Our target is beta-hydroxyacyl-ACP dehydratase from Gammaproteobacteria, a type of enzyme that removes water from an intermediate in fatty acid synthesis. The site we are looking at combines a stretch of beta strand with the helix beside it and a nearby histidine-bearing segment.

Here is the target sequence, which may be one domain of the protein: MTVWCKTAEPFANDHPCLAGHFPGNPIVPGTLILDRVIELLEHHLTEFSINEIITAKFMQPLLPEQGFKLRAEVKPGQISFECVVDDQTITAGKLAYIESGSNL

And here is our starting design, a minibinder of 93 residues that faces the site with a four-stranded sheet: GTYYYSKNIAALEALIVIREVEDKNGKKRLKAYEIAMIQDDLNGNYEIKKPIKIVEAPPEKIKKEVEEFKEFLKETEEEAKEVKKKLEEAKKQ

All the structures are predictions, and every effect on binding is computed from them rather than measured. Each candidate is built from the best design so far, the current lead, and compared with it.

We begin with L15K, which comes out behind the starting design in the prediction. On the binder's second strand, L15 rests against T31 and L32 of the target helix. With lysine there, the binder can no longer be placed reliably. The likely reason is that this patch suits a nonpolar side chain, and a charged group is costly to bury.

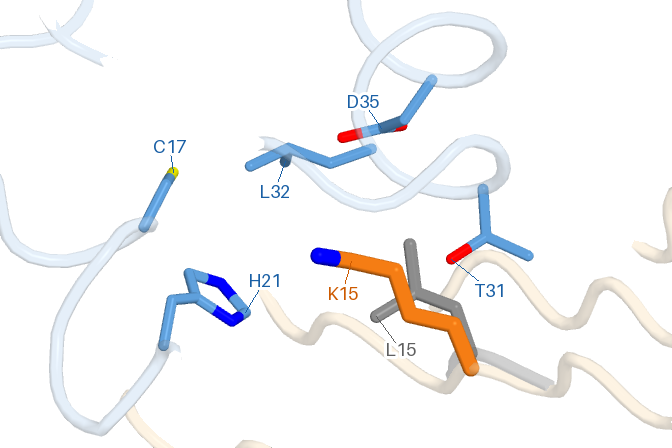
Here is L15K near target T31, L32 and D35, with the old side chain in gray, the new one in orange and the target's residues in blue. In every panel, a dashed line is a polar contact in that particular model; the text follows the consensus of the predictions, so the two can differ.

Next comes A14R/R19A, a far poorer predicted binder than the current lead. Binder A14 only grazes target T31, whereas R19 forms salt bridges with target D35 and E39, a helical turn apart. The candidate has no dependable docking arrangement. Losing that charge pairing is a plausible cause, but a bulky arginine arrives at position 14 at the same time, so we cannot divide the blame.

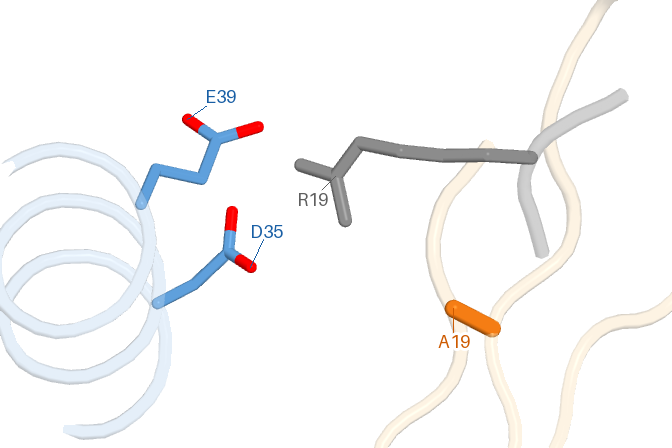
R19A is shown with target D35 and E39, the variant overlaid on the earlier design's pose.

On the fourth strand, I48L/I52G scores about level with the current lead. Originally, binder I48 touches target I53, and I52 touches target E52 and I53. The new leucine keeps its I53 contact, reaches target T55 and makes a backbone hydrogen bond with target A56, while the glycine trades packing for a backbone bond to I53. Binder Y46 also gains a backbone bond to target F58. Perhaps the extra strand pairing offsets the lost side chain; neither substitution is kept.

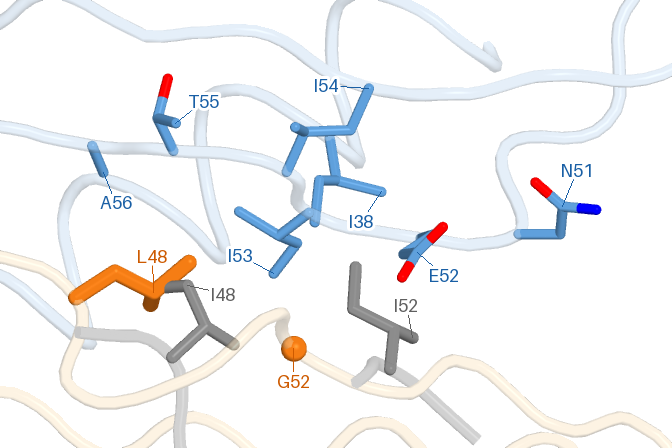
I48L/I52G is shown along target residues N51 to A56, with I38 also drawn.

E13P is computed to be unfavorable. Binder E13 hydrogen-bonds to the backbone of target G30, and with proline in its place the prediction settles on no clear complex. Proline cannot reproduce that side-chain bond, and it also lacks the amide hydrogen used in strand pairing, so the damage could lie at the interface or within the binder's own sheet.

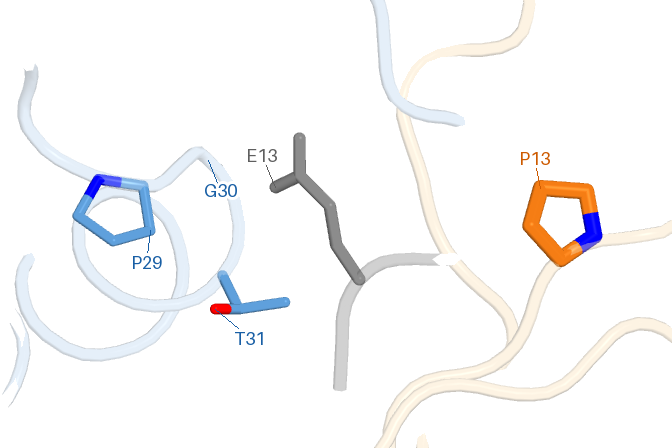
E13P appears beside target P29, G30 and T31, superimposed on the earlier design's pose.

Now take Y46Q, which scores below the current lead. Binder Y46 pairs its backbone with target A56 and lays its ring against target F58. Glutamine still touches F58, but the backbone bond is gone, and small contact shifts elsewhere do not make up the difference. This suggests that the aromatic ring both fits the phenylalanine and helps hold the strands together.

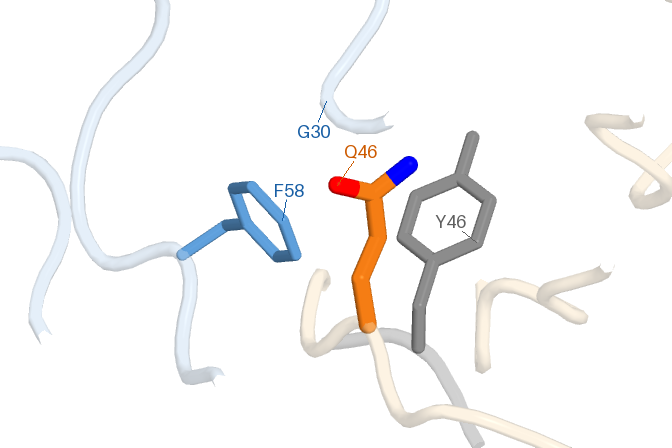
Y46Q is drawn with target G30 and F58, the old binder overlaid on the new pose.

With R19H/I48D, the design falls far behind in the prediction. The substitutions replace both the arginine that bridges target D35 and E39 and the isoleucine that meets target I53, and no trustworthy pose emerges. Histidine is shorter than arginine and mostly uncharged, while aspartate brings a charge to a hydrophobic contact. Either could be responsible, or both.

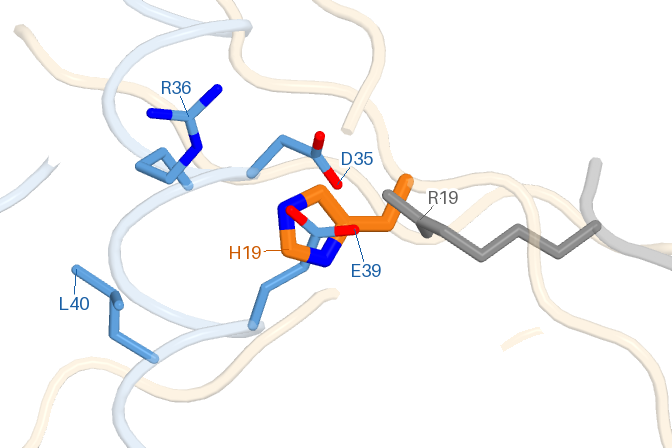
R19H is shown near target D35, R36, E39 and L40, placed on the earlier design's pose.

M37F gives a poorer predicted binder. From the third strand, binder M37 nestles among target G30, T31, L34 and F58. Phenylalanine touches the same residues, and the only loss is elsewhere, between binder I52 and target E52, so the contacts explain little. Possibly the flexible methionine follows the shape of this pocket better than a rigid ring does.

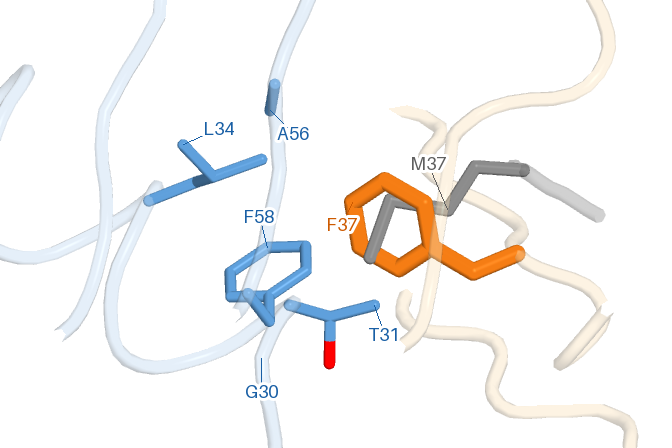
M37F is shown among target G30, T31, L34, A56 and F58.

Back on the second strand, L15V scores below the current lead. Where leucine lies against target T31 and L32, valine leaves the binder's placement uncertain. Since lysine and valine both lose ground, being nonpolar seems not to be enough here; leucine's length and shape probably matter too.

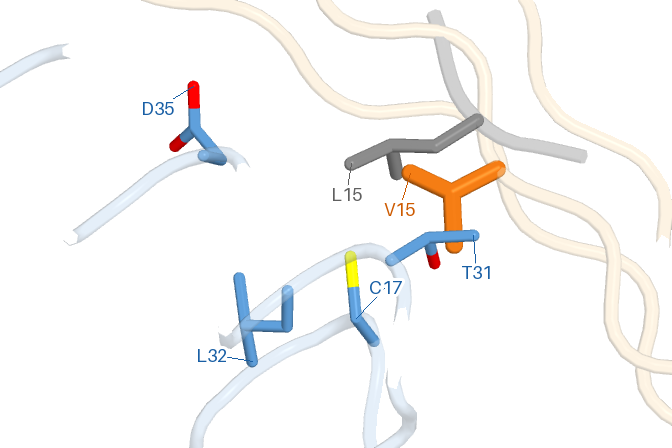
L15V appears with target C17, T31, L32 and D35.

One position away, A14T makes essentially no difference to the prediction. Alanine just brushes target T31, and threonine has no persistent contact with the target. Small changes appear elsewhere, including a hydrogen bond from binder Y4 to target D35, without a net benefit. The starting design remains the current lead.

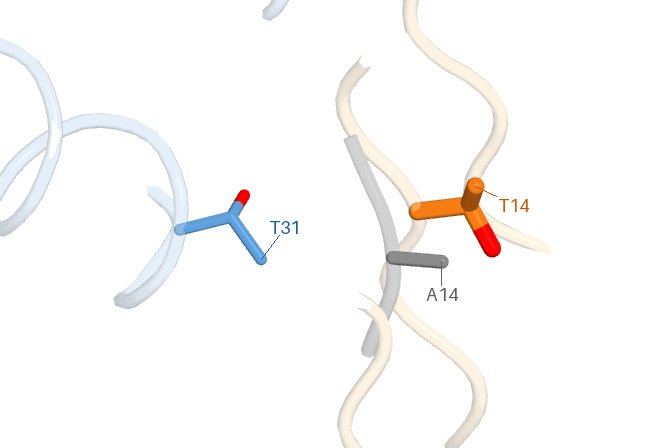
A14T is shown beside target T31.

The pair K53N/I54N comes out far ahead in the prediction. Binder position 53 has no steady partner on the target, either as lysine or as asparagine. In the loop just after it, I54 leans on target I50, whereas N54 hydrogen-bonds to the backbone of I50 and to target E42. An amide can both donate and accept hydrogen bonds, which seems to suit this meeting of target helix and strand. The contacts point to position 54, although neither substitution is tested alone. Both go forward in the current lead.

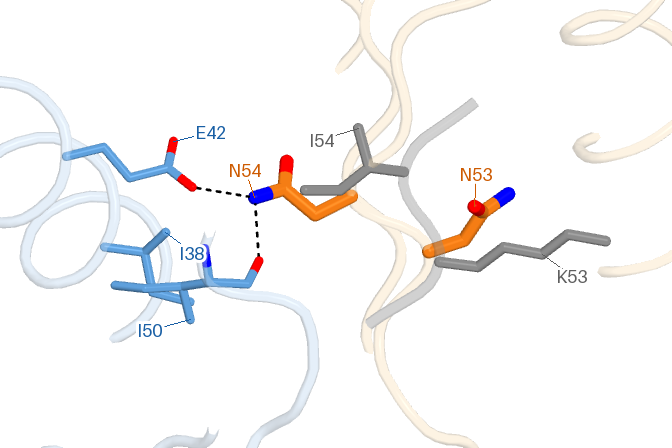
K53N/I54N is drawn with target I38, E42 and I50.

On that background, G44V is computed to be strongly unfavorable. Binder G44 sits in the loop before the fourth strand and makes a backbone hydrogen bond with target F58. With valine, no convincing complex is predicted. Glycine can adopt backbone angles that strain other residues, and this loop may need that freedom to meet the target strand.

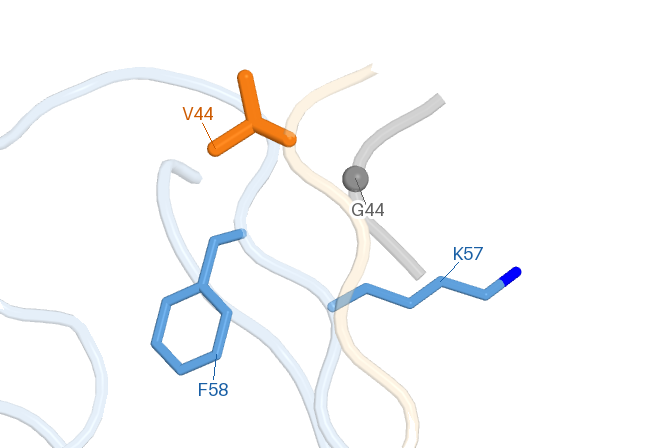
G44V is shown next to target K57 and F58.

Y33T, on the third strand, is a better predicted binder than the current lead. The tyrosine lies against target D35 and I38 and hydrogen-bonds to the backbone of D35. Threonine hardly reaches D35, but binder V17 now contacts that residue, and binder P51 picks up target E52. One reading is that removing a bulky ring lets the surrounding sheet settle against the target. Y33T joins the current lead.

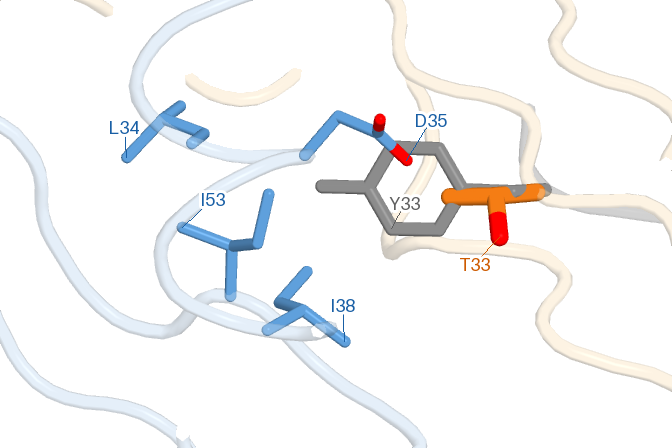
Y33T appears with target L34, D35, I38 and I53.

R19V scores far below this lead. Valine cannot form the arginine's salt bridges with target D35 and E39, and the binder has no well-defined position without them. This time the substitution stands alone, so we have direct evidence that the prediction depends on R19. Its loss could well account for much of the damage in the earlier pairs.

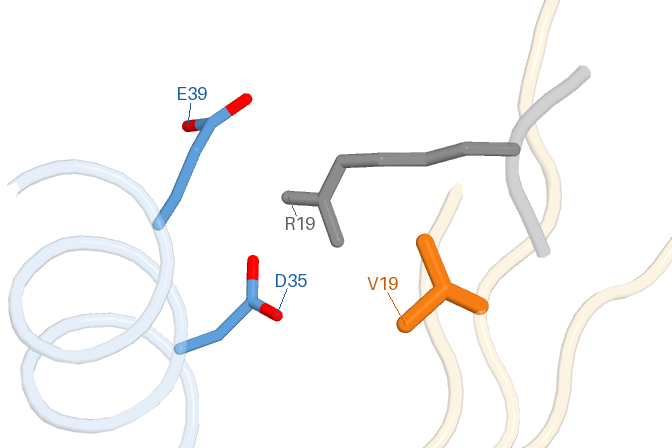
R19V is drawn with target D35 and E39, superimposed on the earlier design's pose.

P51T is computed to be favorable. On the fourth strand, the proline contacts target E52, while threonine contacts both E52 and I53 of the target. The neighbors rearrange too: binder I52 loses its contacts with target I50, N51 and E52, and binder N53 now hydrogen-bonds to target E42 and the I50 backbone. Threonine is well suited to strands and may let this one align more comfortably. We carry it forward.

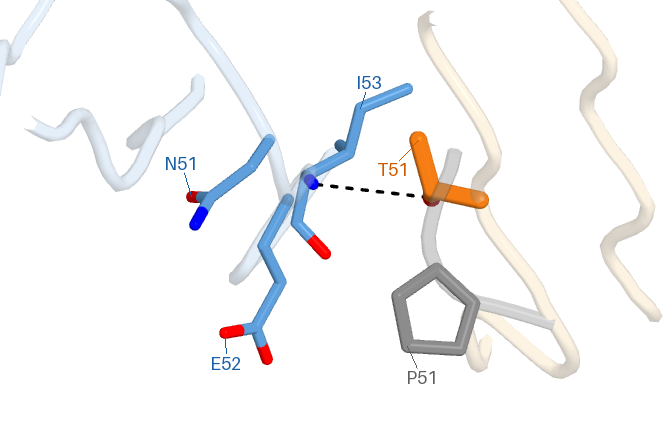
P51T is shown alongside target N51, E52 and I53.

N45T comes out about even with the current lead and is not kept. In the binder's loop, asparagine rests against target K57, whereas threonine only skims target A56 and K57. That side-chain contact apparently contributes little.

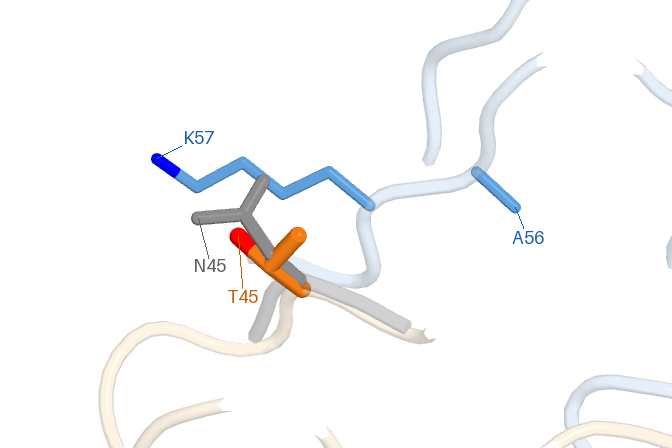
N45T appears beside target A56 and K57.

E13T/R19K comes out behind in the prediction. By now binder E13 is only in marginal contact with target G30 and T31, and threonine sits more firmly against T31. At binder position 19, lysine keeps the salt bridge to target E39 but loses the one to D35. Arginine's broad guanidinium group probably spans these acids better than lysine's amine, though E13T may share the responsibility.

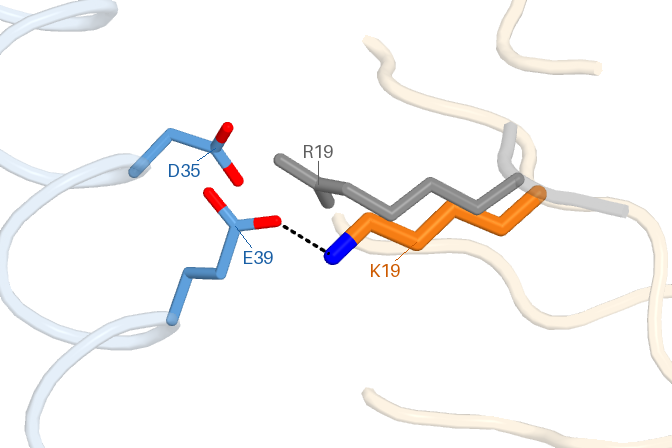
R19K is shown with target D35 and E39.

M37K makes a far poorer predicted binder. Lysine retains methionine's contacts with target G30, T31 and F58 but loses L34, and gains elsewhere, such as a hydrogen bond from binder E13 to the G30 backbone, do not rescue it. The two side chains are similarly long and flexible, so the likely penalty is putting a charge in a largely nonpolar pocket.

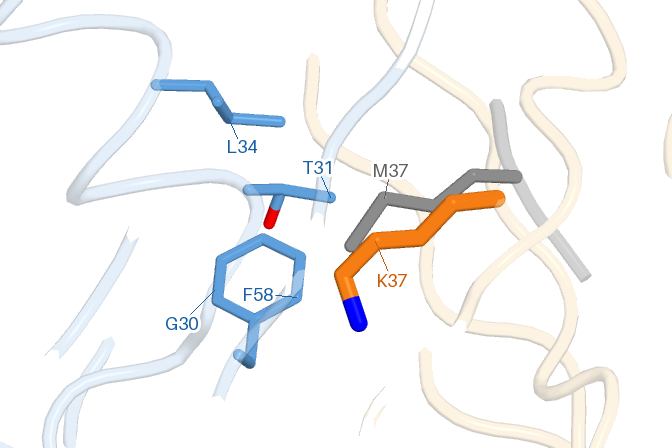
M37K is drawn among target G30, T31, L34 and F58.

G44K scores far below the current lead. The glycine's backbone hydrogen bond with target F58 disappears, leaving lysine with only a glancing contact there. Valine and lysine are very different, yet both are costly, which supports the idea that this loop needs glycine's small size or backbone freedom.

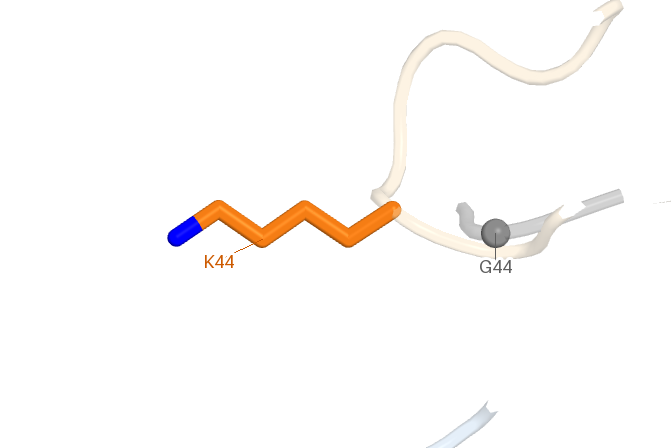
G44K is shown with the old binder overlaid on the new pose and no target residue close enough to draw.

The best design overall is therefore Y33T/P51T/K53N/I54N. It is a far better predicted binder than the start, and its interface is modelled with confidence.

Here is its sequence: GTYYYSKNIAALEALIVIREVEDKNGKKRLKATEIAMIQDDLNGNYEIKKTINNVEAPPEKIKKEVEEFKEFLKETEEEAKEVKKKLEEAKKQ

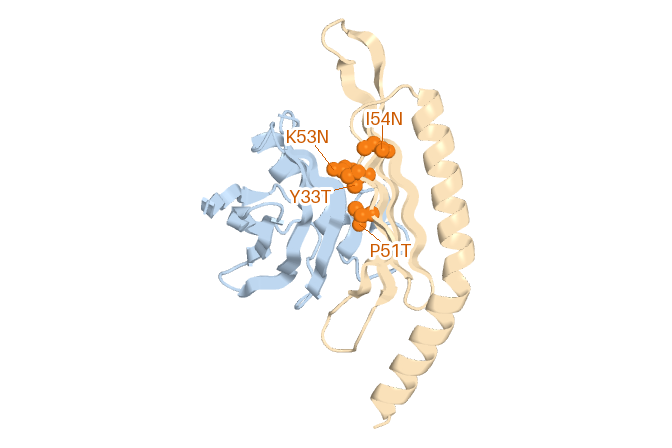
The whole final complex is shown with the target in pale blue, the binder in pale orange and the side chains that differ from the start as orange spheres.

So what does this target want from a binder? In the middle of the interface, the predictions favor well-fitted nonpolar side chains: leucine at binder position 15 against target T31 and L32, and methionine at 37 between the target helix and F58. Binder I35 and I48 extend that surface to target I53, and Y4 covers target H15 to C17, though none of these is tested alone. Along the target strand, the predictions favor backbone pairing, supported by glycine at binder position 44 and tyrosine at 46.

The acidic face of the target helix calls for polar partners. Arginine is preferred at binder position 19, spanning target D35 and E39, while in the final model target E42 takes a salt bridge from binder K31 and a hydrogen bond from N53. The computed gains come from asparagines at 53 and 54, introduced together, and from threonines replacing the bulky ring at 33 and the proline at 51. Positions 14 and 45 tolerate threonine without benefit. What the predictions tell us to avoid is a charge or a change of shape at 15 or 37, proline at 13, glutamine in place of the ring at 46, loss of the arginine at 19, and an added side chain at 44.